# Designing a minibinder against a DUF4404 family protein

The target is a DUF4404 family protein from Gammaproteobacteria.

Target sequence: MASRDLIILLQEFESKLADLEADDAEINQEVRDARHQLRELLSNPDKVPEPDQYLLNRLASVTEHFEAEHPVLTEWLSKLSDLFSRMGL

Starting binder: SEEDKEILRGVVRALRRHVRRKEEEVEEEEGLTEEERRRNRRTLMNAFNLVRIAKKLVQAASEDPGSIAPAAAAVALIALFVLALLASL

This is the structural model for those sequences.
Amino acid sequence: MASRDLIILLQEFESKLADLEADDAEINQEVRDARHQLRELLSNPDKVPEPDQYLLNRLASVTEHFEAEHPVLTEWLSKLSDLFSRMGL
Amino acid sequence: SEEDKEILRGVVRALRRHVRRKEEEVEEEEGLTEEERRRNRRTLMNAFNLVRIAKKLVQAASEDPGSIAPAAAAVALIALFVLALLASL
């Protein structure tokens, strides 16, 4: 179960997403999707939140986009993707 | 585990470095209108705020091992949004 401090920080993250303004319609759709995922997480604190296949696919796509120009960031995002795999994705 | 925590810390550090590098590129850009400069500063401010939230999430998860999975999911979401925001610059 997530700690109370973590839950409060996740609520802060959701609130920041609600305040986020962008001109790009795709960015706004991703904000709405992320808020939905966070609200589901916060509504069911007894469930272990699992990164889903959608999040893993988005992370992989971003990593491929940045590989040639941002090798250090790409390396760390790949390590994060490996972490998700160890969690059972 | 300590490896998982170090991965999350590394992601946050790499994201912050990337936002700073993008800030420097944007500040050196010429020919921008005042409206474009205000939009860029707001986007960068939002990106830095999201990185700060990710750092707090990692710190909270370091104190509670049961919080690593939800923190990793949140850090991944934050990374995706930060990268999407920076791509709009």
């Amino acid at each position: 179960m997530a700690s109370r401090d973590l839950i409060i920080l996740l609520q802060e993250f959701e609130s920041k997403l609600a305040d986020l303004e962008a001109d790009d319609a795709e960015i706004n759709q991703e904000v709405r999707d992320a808020r939905h995922q966070l609200r589901e997480l916060l509504s069911n604190p007894d469930k272990v939140p699992e990164p889903d296949q959608y999040l893993l696919n988005r992370l992989a796509s971003v990593t491929e986009h940045f590989e040639a120009e941002h090798p250090v960031l790409t390396e760390w995002l790949s390590k994060l993707s490996d972490l998700f795999s160890r969690m059972g994705l | 585990s300590e490896e998982d925590k170090e991965i999350l810390r590394g992601v946050v550090r790499a994201l912050r470095r990337h936002v700073r590098r993008k800030e420097e590129e944007v500040e050196e850009e010429e020919g921008l209108t005042e409206e474009e400069r205000r939009r860029n500063r707001r986007t960068l401010m939002n990106a830095f705020n999201l990185v700060r939230i990710a750092k707090k999430l990692v710190q909270a998860a370091s104190e509670d091992p049961g919080s690593i999975a939800p923190a990793a999911a949140a850090v991944a979401l934050i990374a995706l949004f930060v990268l999407a925001l920076l791509a709009s610059l």

All structures and changes in binding described here are computed predictions, not measurements.

## Step 1: G10P and F81L

With G10P and F81L, the modelled interface deteriorates sharply. Binder Gly10, in helix 1, originally grazes target Trp76, while Phe81, in helix 3, rests against target Leu17, Glu30 and Val31. The mutant has no reliable placement, so new contacts cannot be read. Proline may disrupt helix 1, but this pair cannot assign blame.

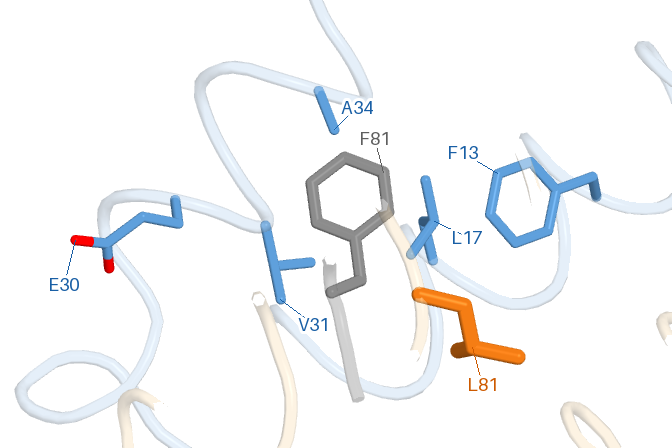
F81L beside target Phe13, Leu17, Glu30, Val31 and Ala34, with the old side chain gray, the new one orange and target residues blue. Only one of the repeated predictions is pictured each time, with dashes for its possible hydrogen bonds; the description keeps to bonds found in a majority of the models.

## Step 2: S67E and L80E

The modelled interface deteriorates under S67E and L80E, both in helix 3. Binder Glu67 keeps serine's hydrogen bond to the backbone of target Ser3 but leaves Leu6. Binder Leu80 lies against target Arg58, Leu59 and Val62; glutamate forms a salt bridge with Arg58, but loses Leu59 and sits near the like-charged Glu30. That trade may be unfavorable.

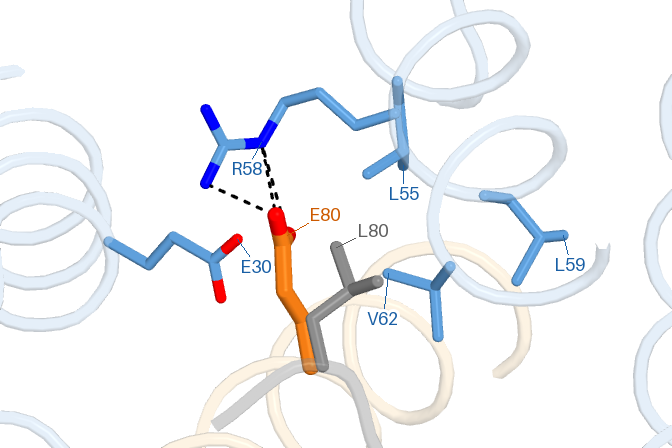
L80E with target Glu30, Arg58, Leu59 and Val62.

## Step 3: H18T

H18T improves the modelled interface and is carried forward in the current lead. In binder helix 1, threonine touches target His70 and Leu73, just as histidine does. The contacts do not explain the gain, though a smaller side chain may fit more easily.

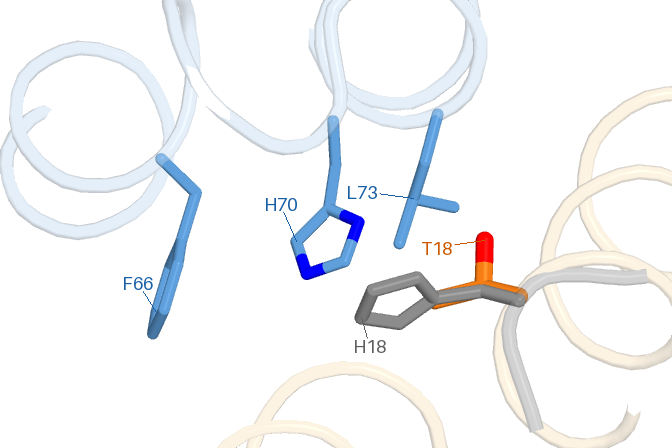
H18T near target Phe66, His70 and Leu73.

## Step 4: D4E and R39E

D4E and R39E make the modelled interface deteriorate. Binder Asp4, early in helix 1, touches target Leu83 and pairs with Arg86. The longer glutamate keeps Leu83 but loses the salt bridge, a plausible cost. Binder position 39, in helix 2, has no stable partner before or after, although its charge reversal could also matter.

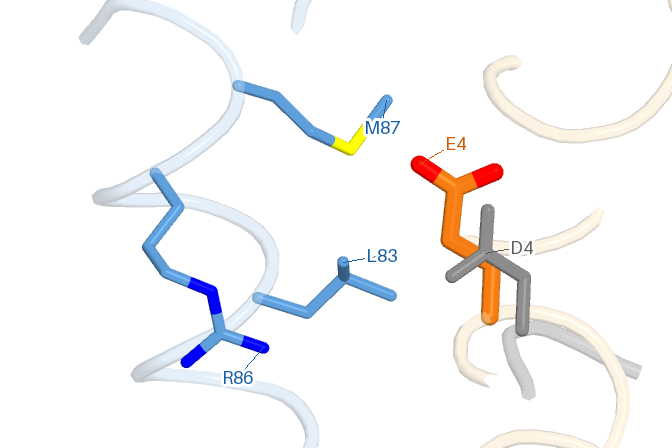
D4E beside target Leu83, Arg86 and Met87.

## Step 5: V11F

After V11F, the modelled interface deteriorates. Binder Val11 sits against target Trp76 and Leu80, and phenylalanine additionally reaches Leu73 and Leu77. However, binder Leu15 loses target Leu73, and contacts change along helix 3 too. The ring probably disturbs the surrounding fit.

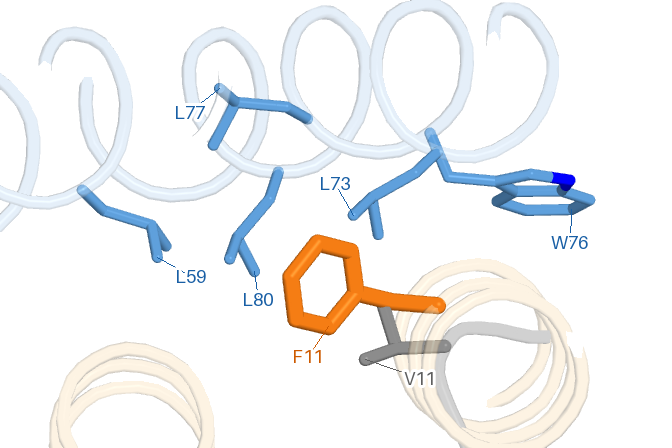
V11F among target Leu73, Trp76, Leu77 and Leu80.

## Step 6: S67N and A73R

S67N and A73R improve the modelled interface, and both join the current lead. Binder Asn67 preserves serine's hydrogen bonds to target Ser3 and its contact with Leu6. Binder Arg73, in helix 3, keeps alanine's partners, target Leu41 and Phe84, while adding Leu55 and a salt bridge with Asp52. Arginine's long stem and charged tip suit such mixed surroundings, though neither mutation is tested alone.

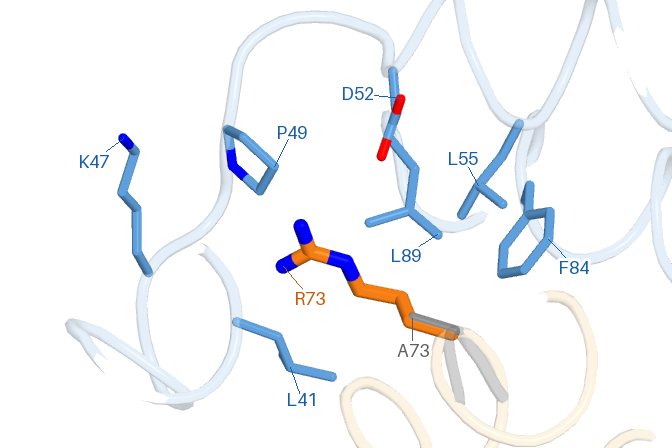
A73R with target Leu41, Pro49, Asp52, Leu55 and Phe84.

## Step 7: L57R and A84P

The modelled interface deteriorates badly with L57R and A84P. In binder helix 2, Leu57 leans on target Leu9, whereas arginine only brushes Asp5 and Leu9. Binder Pro84 keeps alanine's contact with target Glu30 and adds Val31, but cannot donate a backbone hydrogen bond within helix 3. Lost hydrophobic packing and helix strain could both contribute.

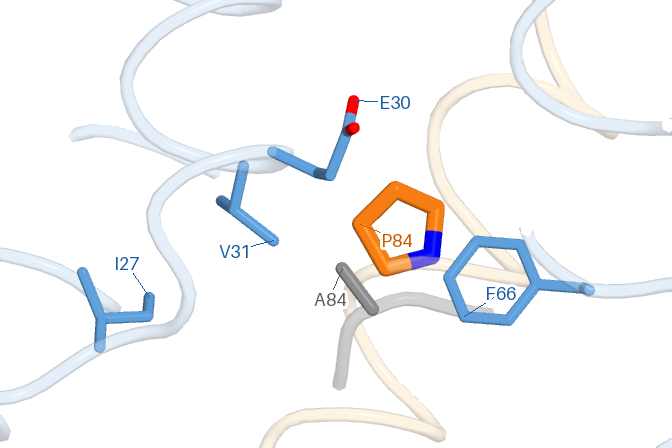
A84P near target Ile27, Glu30 and Val31.

## Step 8: F81Y and L85H

F81Y and L85H bring a large deterioration in the modelled interface. Binder Tyr81 retains phenylalanine's contacts with target Leu20 and Val31 but loses Leu17 and Glu30. One turn along, binder His85 touches target Ile27 as leucine does. Both mutations add polar groups to a largely hydrophobic patch, which may explain the result.

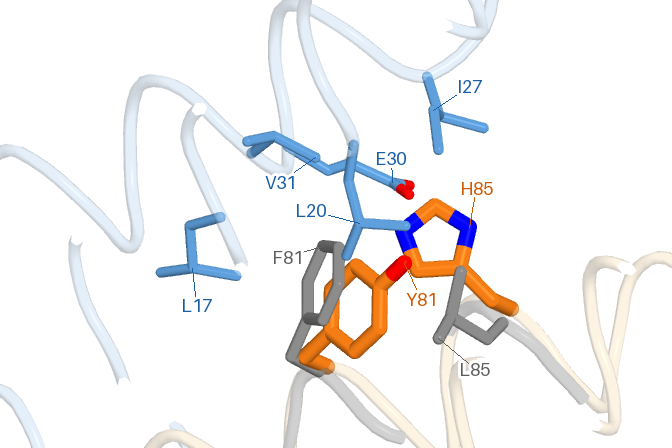
F81Y and L85H beside target Leu17, Leu20, Ile27, Glu30 and Val31.

## Step 9: E6M and G10V

Under E6M and G10V, the modelled interface deteriorates steeply. Binder Glu6 and Gly10 both skim target Trp76; methionine loses that touch, and valine gains nothing. Binder Arg73 also leaves target Phe84. These small changes do not explain so large a decline.

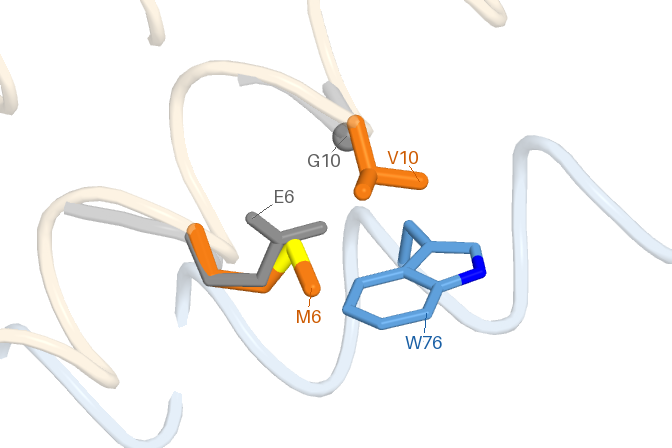
G10V and E6M near target Trp76.

## Step 10: L57A

L57A alone makes the modelled interface deteriorate sharply. Binder Leu57 is seated against target Leu9, but alanine scarcely reaches Leu6 or Leu9. Together with step 7, this suggests that the site needs a sizeable hydrophobic side chain.

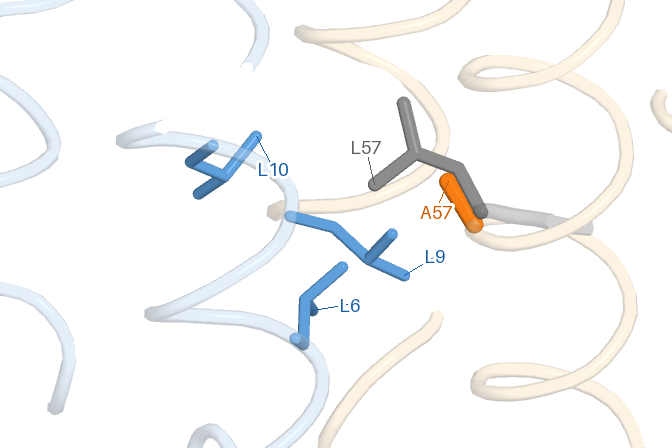
L57A facing target Leu6, Leu9 and Leu10.

## Step 11: D4E and L80E

Combining D4E and L80E, the modelled interface deteriorates greatly. Binder Glu4 again loses aspartate's salt bridge to target Arg86, although binder Glu3 picks one up. Binder Glu80 pairs with target Arg58 but gives up Leu59 and Val62. The new charge pairs apparently cannot repay what is lost.

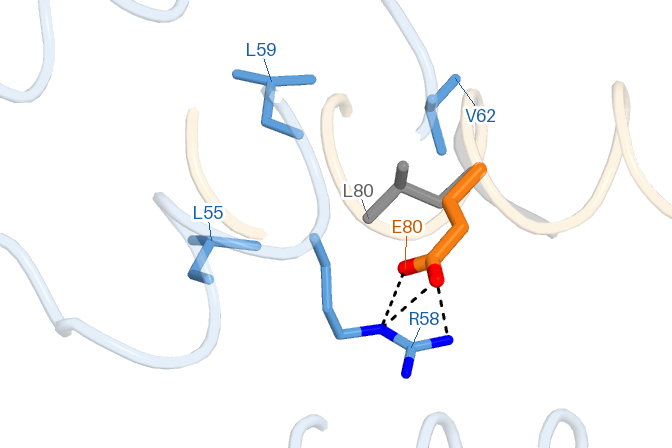
L80E with target Arg58, Leu59 and Val62.

## Step 12: A14R and F81W

A14R and F81W cause the modelled interface to deteriorate severely. In the current lead, binder Ala14 nestles against target Leu73 and Trp76, and Phe81 occupies the patch around target Leu17 and Val31. The mutant yields no trustworthy arrangement. Both replacements are larger, so crowding at either site is plausible.

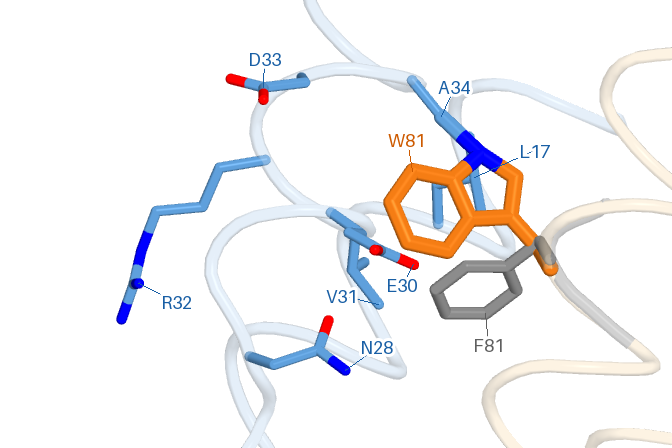
F81W near target Leu17, Glu30, Val31 and Ala34.

## Step 13: L57D and A60L

With L57D and A60L, the modelled interface deteriorates heavily. Binder Leu57's hold on target Leu9 disappears, as does Ala60's light touch on Leu6 and Leu9. The binder shifts, and other helix 2 residues lose target Glu12, Phe13 and Leu20. Removing Leu57 again looks costly, leaving the effect of A60L unclear.

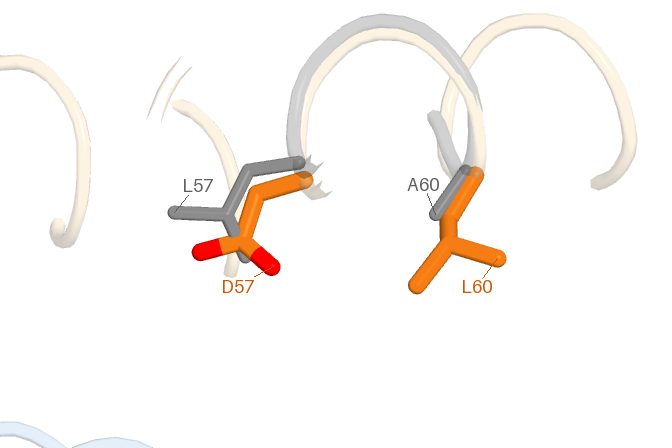
L57D and A60L, with the old binder laid onto the new pose and no target residue close enough to draw.

## Step 14: P70I and L80I

The modelled interface improves with P70I and L80I, and both enter the current lead. Binder Ile70 keeps proline's contact with target Leu6 and adds Pro45. Binder Ile80 preserves leucine's contacts with target Arg58, Leu59 and Val62, while binder Ala76 gains Leu59. Helix 3 may now sit more snugly, but the credit cannot be divided.

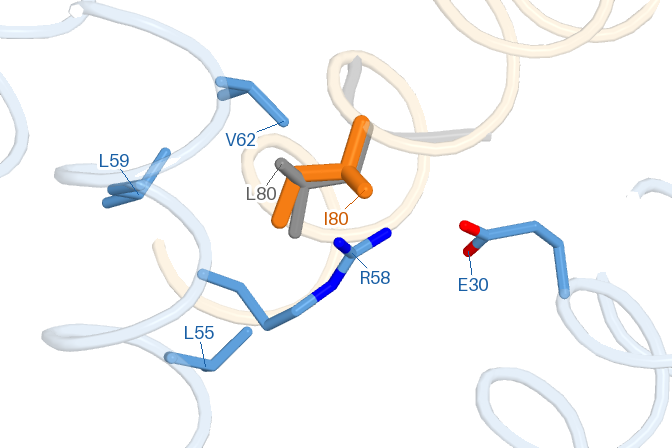
L80I against target Arg58, Leu59 and Val62.

## Step 15: T18V and F81L

T18V and F81L leave the modelled interface about level, so neither is kept. Binder Val18 touches target His70 and Leu73 like threonine, suggesting that the hydroxyl is dispensable. Binder Leu81 trades target Leu20 and Ile27 for Phe13 and Ala34, staying in hydrophobic company.

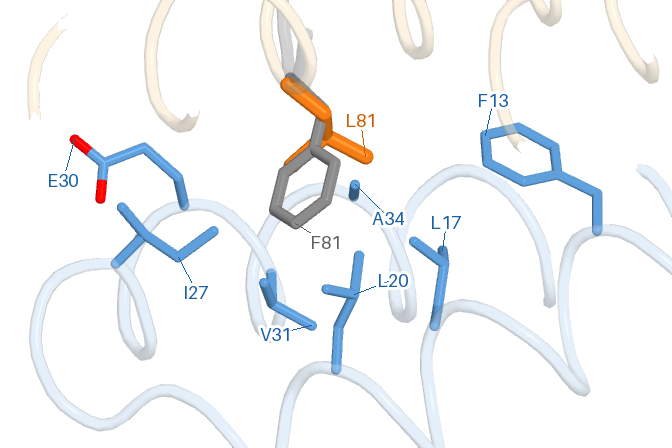
F81L among target Phe13, Leu17, Leu20, Ile27, Val31 and Ala34.

## Step 16: F81L

With F81L alone, the modelled interface holds steady, and the current lead stays. Binder Leu81 keeps target Glu30 and Val31 and exchanges Leu17, Leu20 and Ile27 for Phe13 and Ala34. An aromatic ring seems unnecessary here, which points toward G10P as the problem in step 1, albeit in a different background.

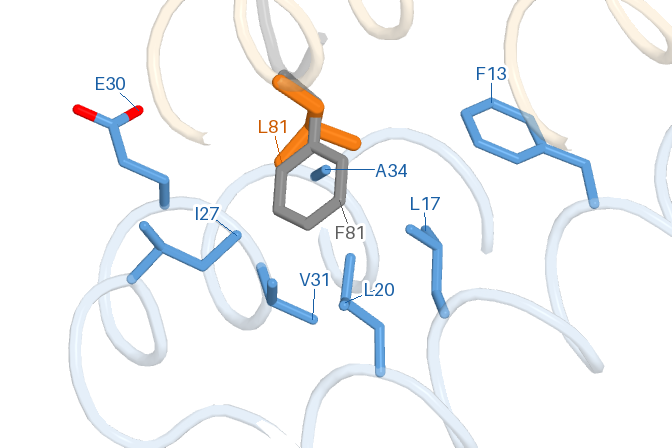
F81L with target Phe13, Leu17, Glu30, Val31 and Ala34.

## Step 17: T18A

T18A leaves the modelled interface essentially unchanged and is not adopted. Binder Ala18 only grazes target His70 and Leu73, where threonine sits closer. The gain in step 3 may therefore come more from removing histidine than from adding threonine.

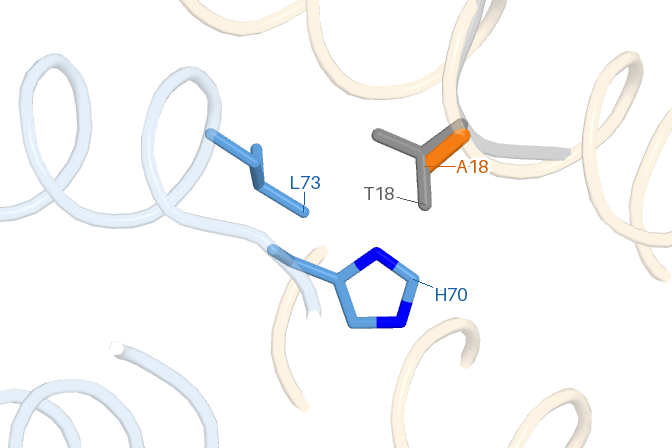
T18A beside target His70 and Leu73.

## The final design

The best design comes from step 14 and carries H18T, S67N, P70I, A73R and L80I. Its modelled interface is confidently predicted and greatly improved over the start.

Final binder: SEEDKEILRGVVRALRRTVRRKEEEVEEEEGLTEEERRRNRRTLMNAFNLVRIAKKLVQAASEDPGNIAIAARAVALIAIFVLALLASL

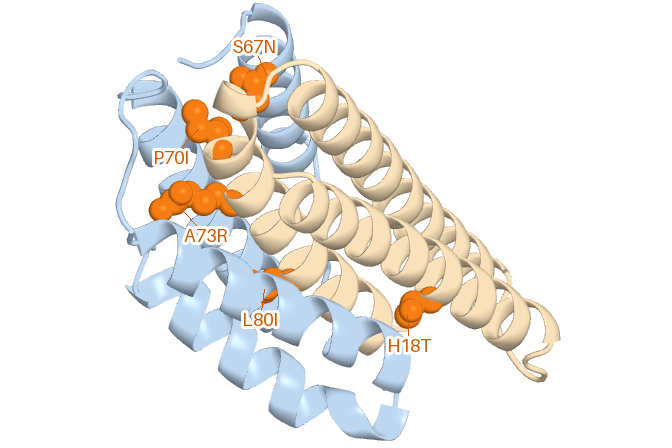
The final complex, with the target pale blue, the binder pale orange and side chains that differ from the start as orange spheres.

## What this target wants

The predictions favor well-fitted hydrophobic side chains from all three binder helices. Leu57 against target Leu9 has the clearest support, since every variant replacing it fares much worse. Binder position 80 suits leucine or isoleucine against target Leu59 and Val62, and position 81 accepts phenylalanine or leucine near target Val31. Along target Leu73 and Trp76, compact binder residues are favored: Val11, Ala14, and threonine, valine or alanine at 18.

Among polar contacts, the predictions favor keeping binder Asp4 paired with target Arg86. Binder Arg73 lies along target Leu41, Leu55 and Phe84, and in the final model hydrogen-bonds to the backbone of Pro49 and Glu50 rather than pairing with Asp52. It arrives with Asn67, as Ile70 does with Ile80, so these are supported only as pairs.

The predictions discourage extra bulk at binder position 11 and shrinkage at 57. Mostly on evidence from paired mutations, they also argue against charge at 57 or 80, larger residues at 10 or 14, tyrosine or tryptophan at 81, histidine at 85, and new prolines within helices.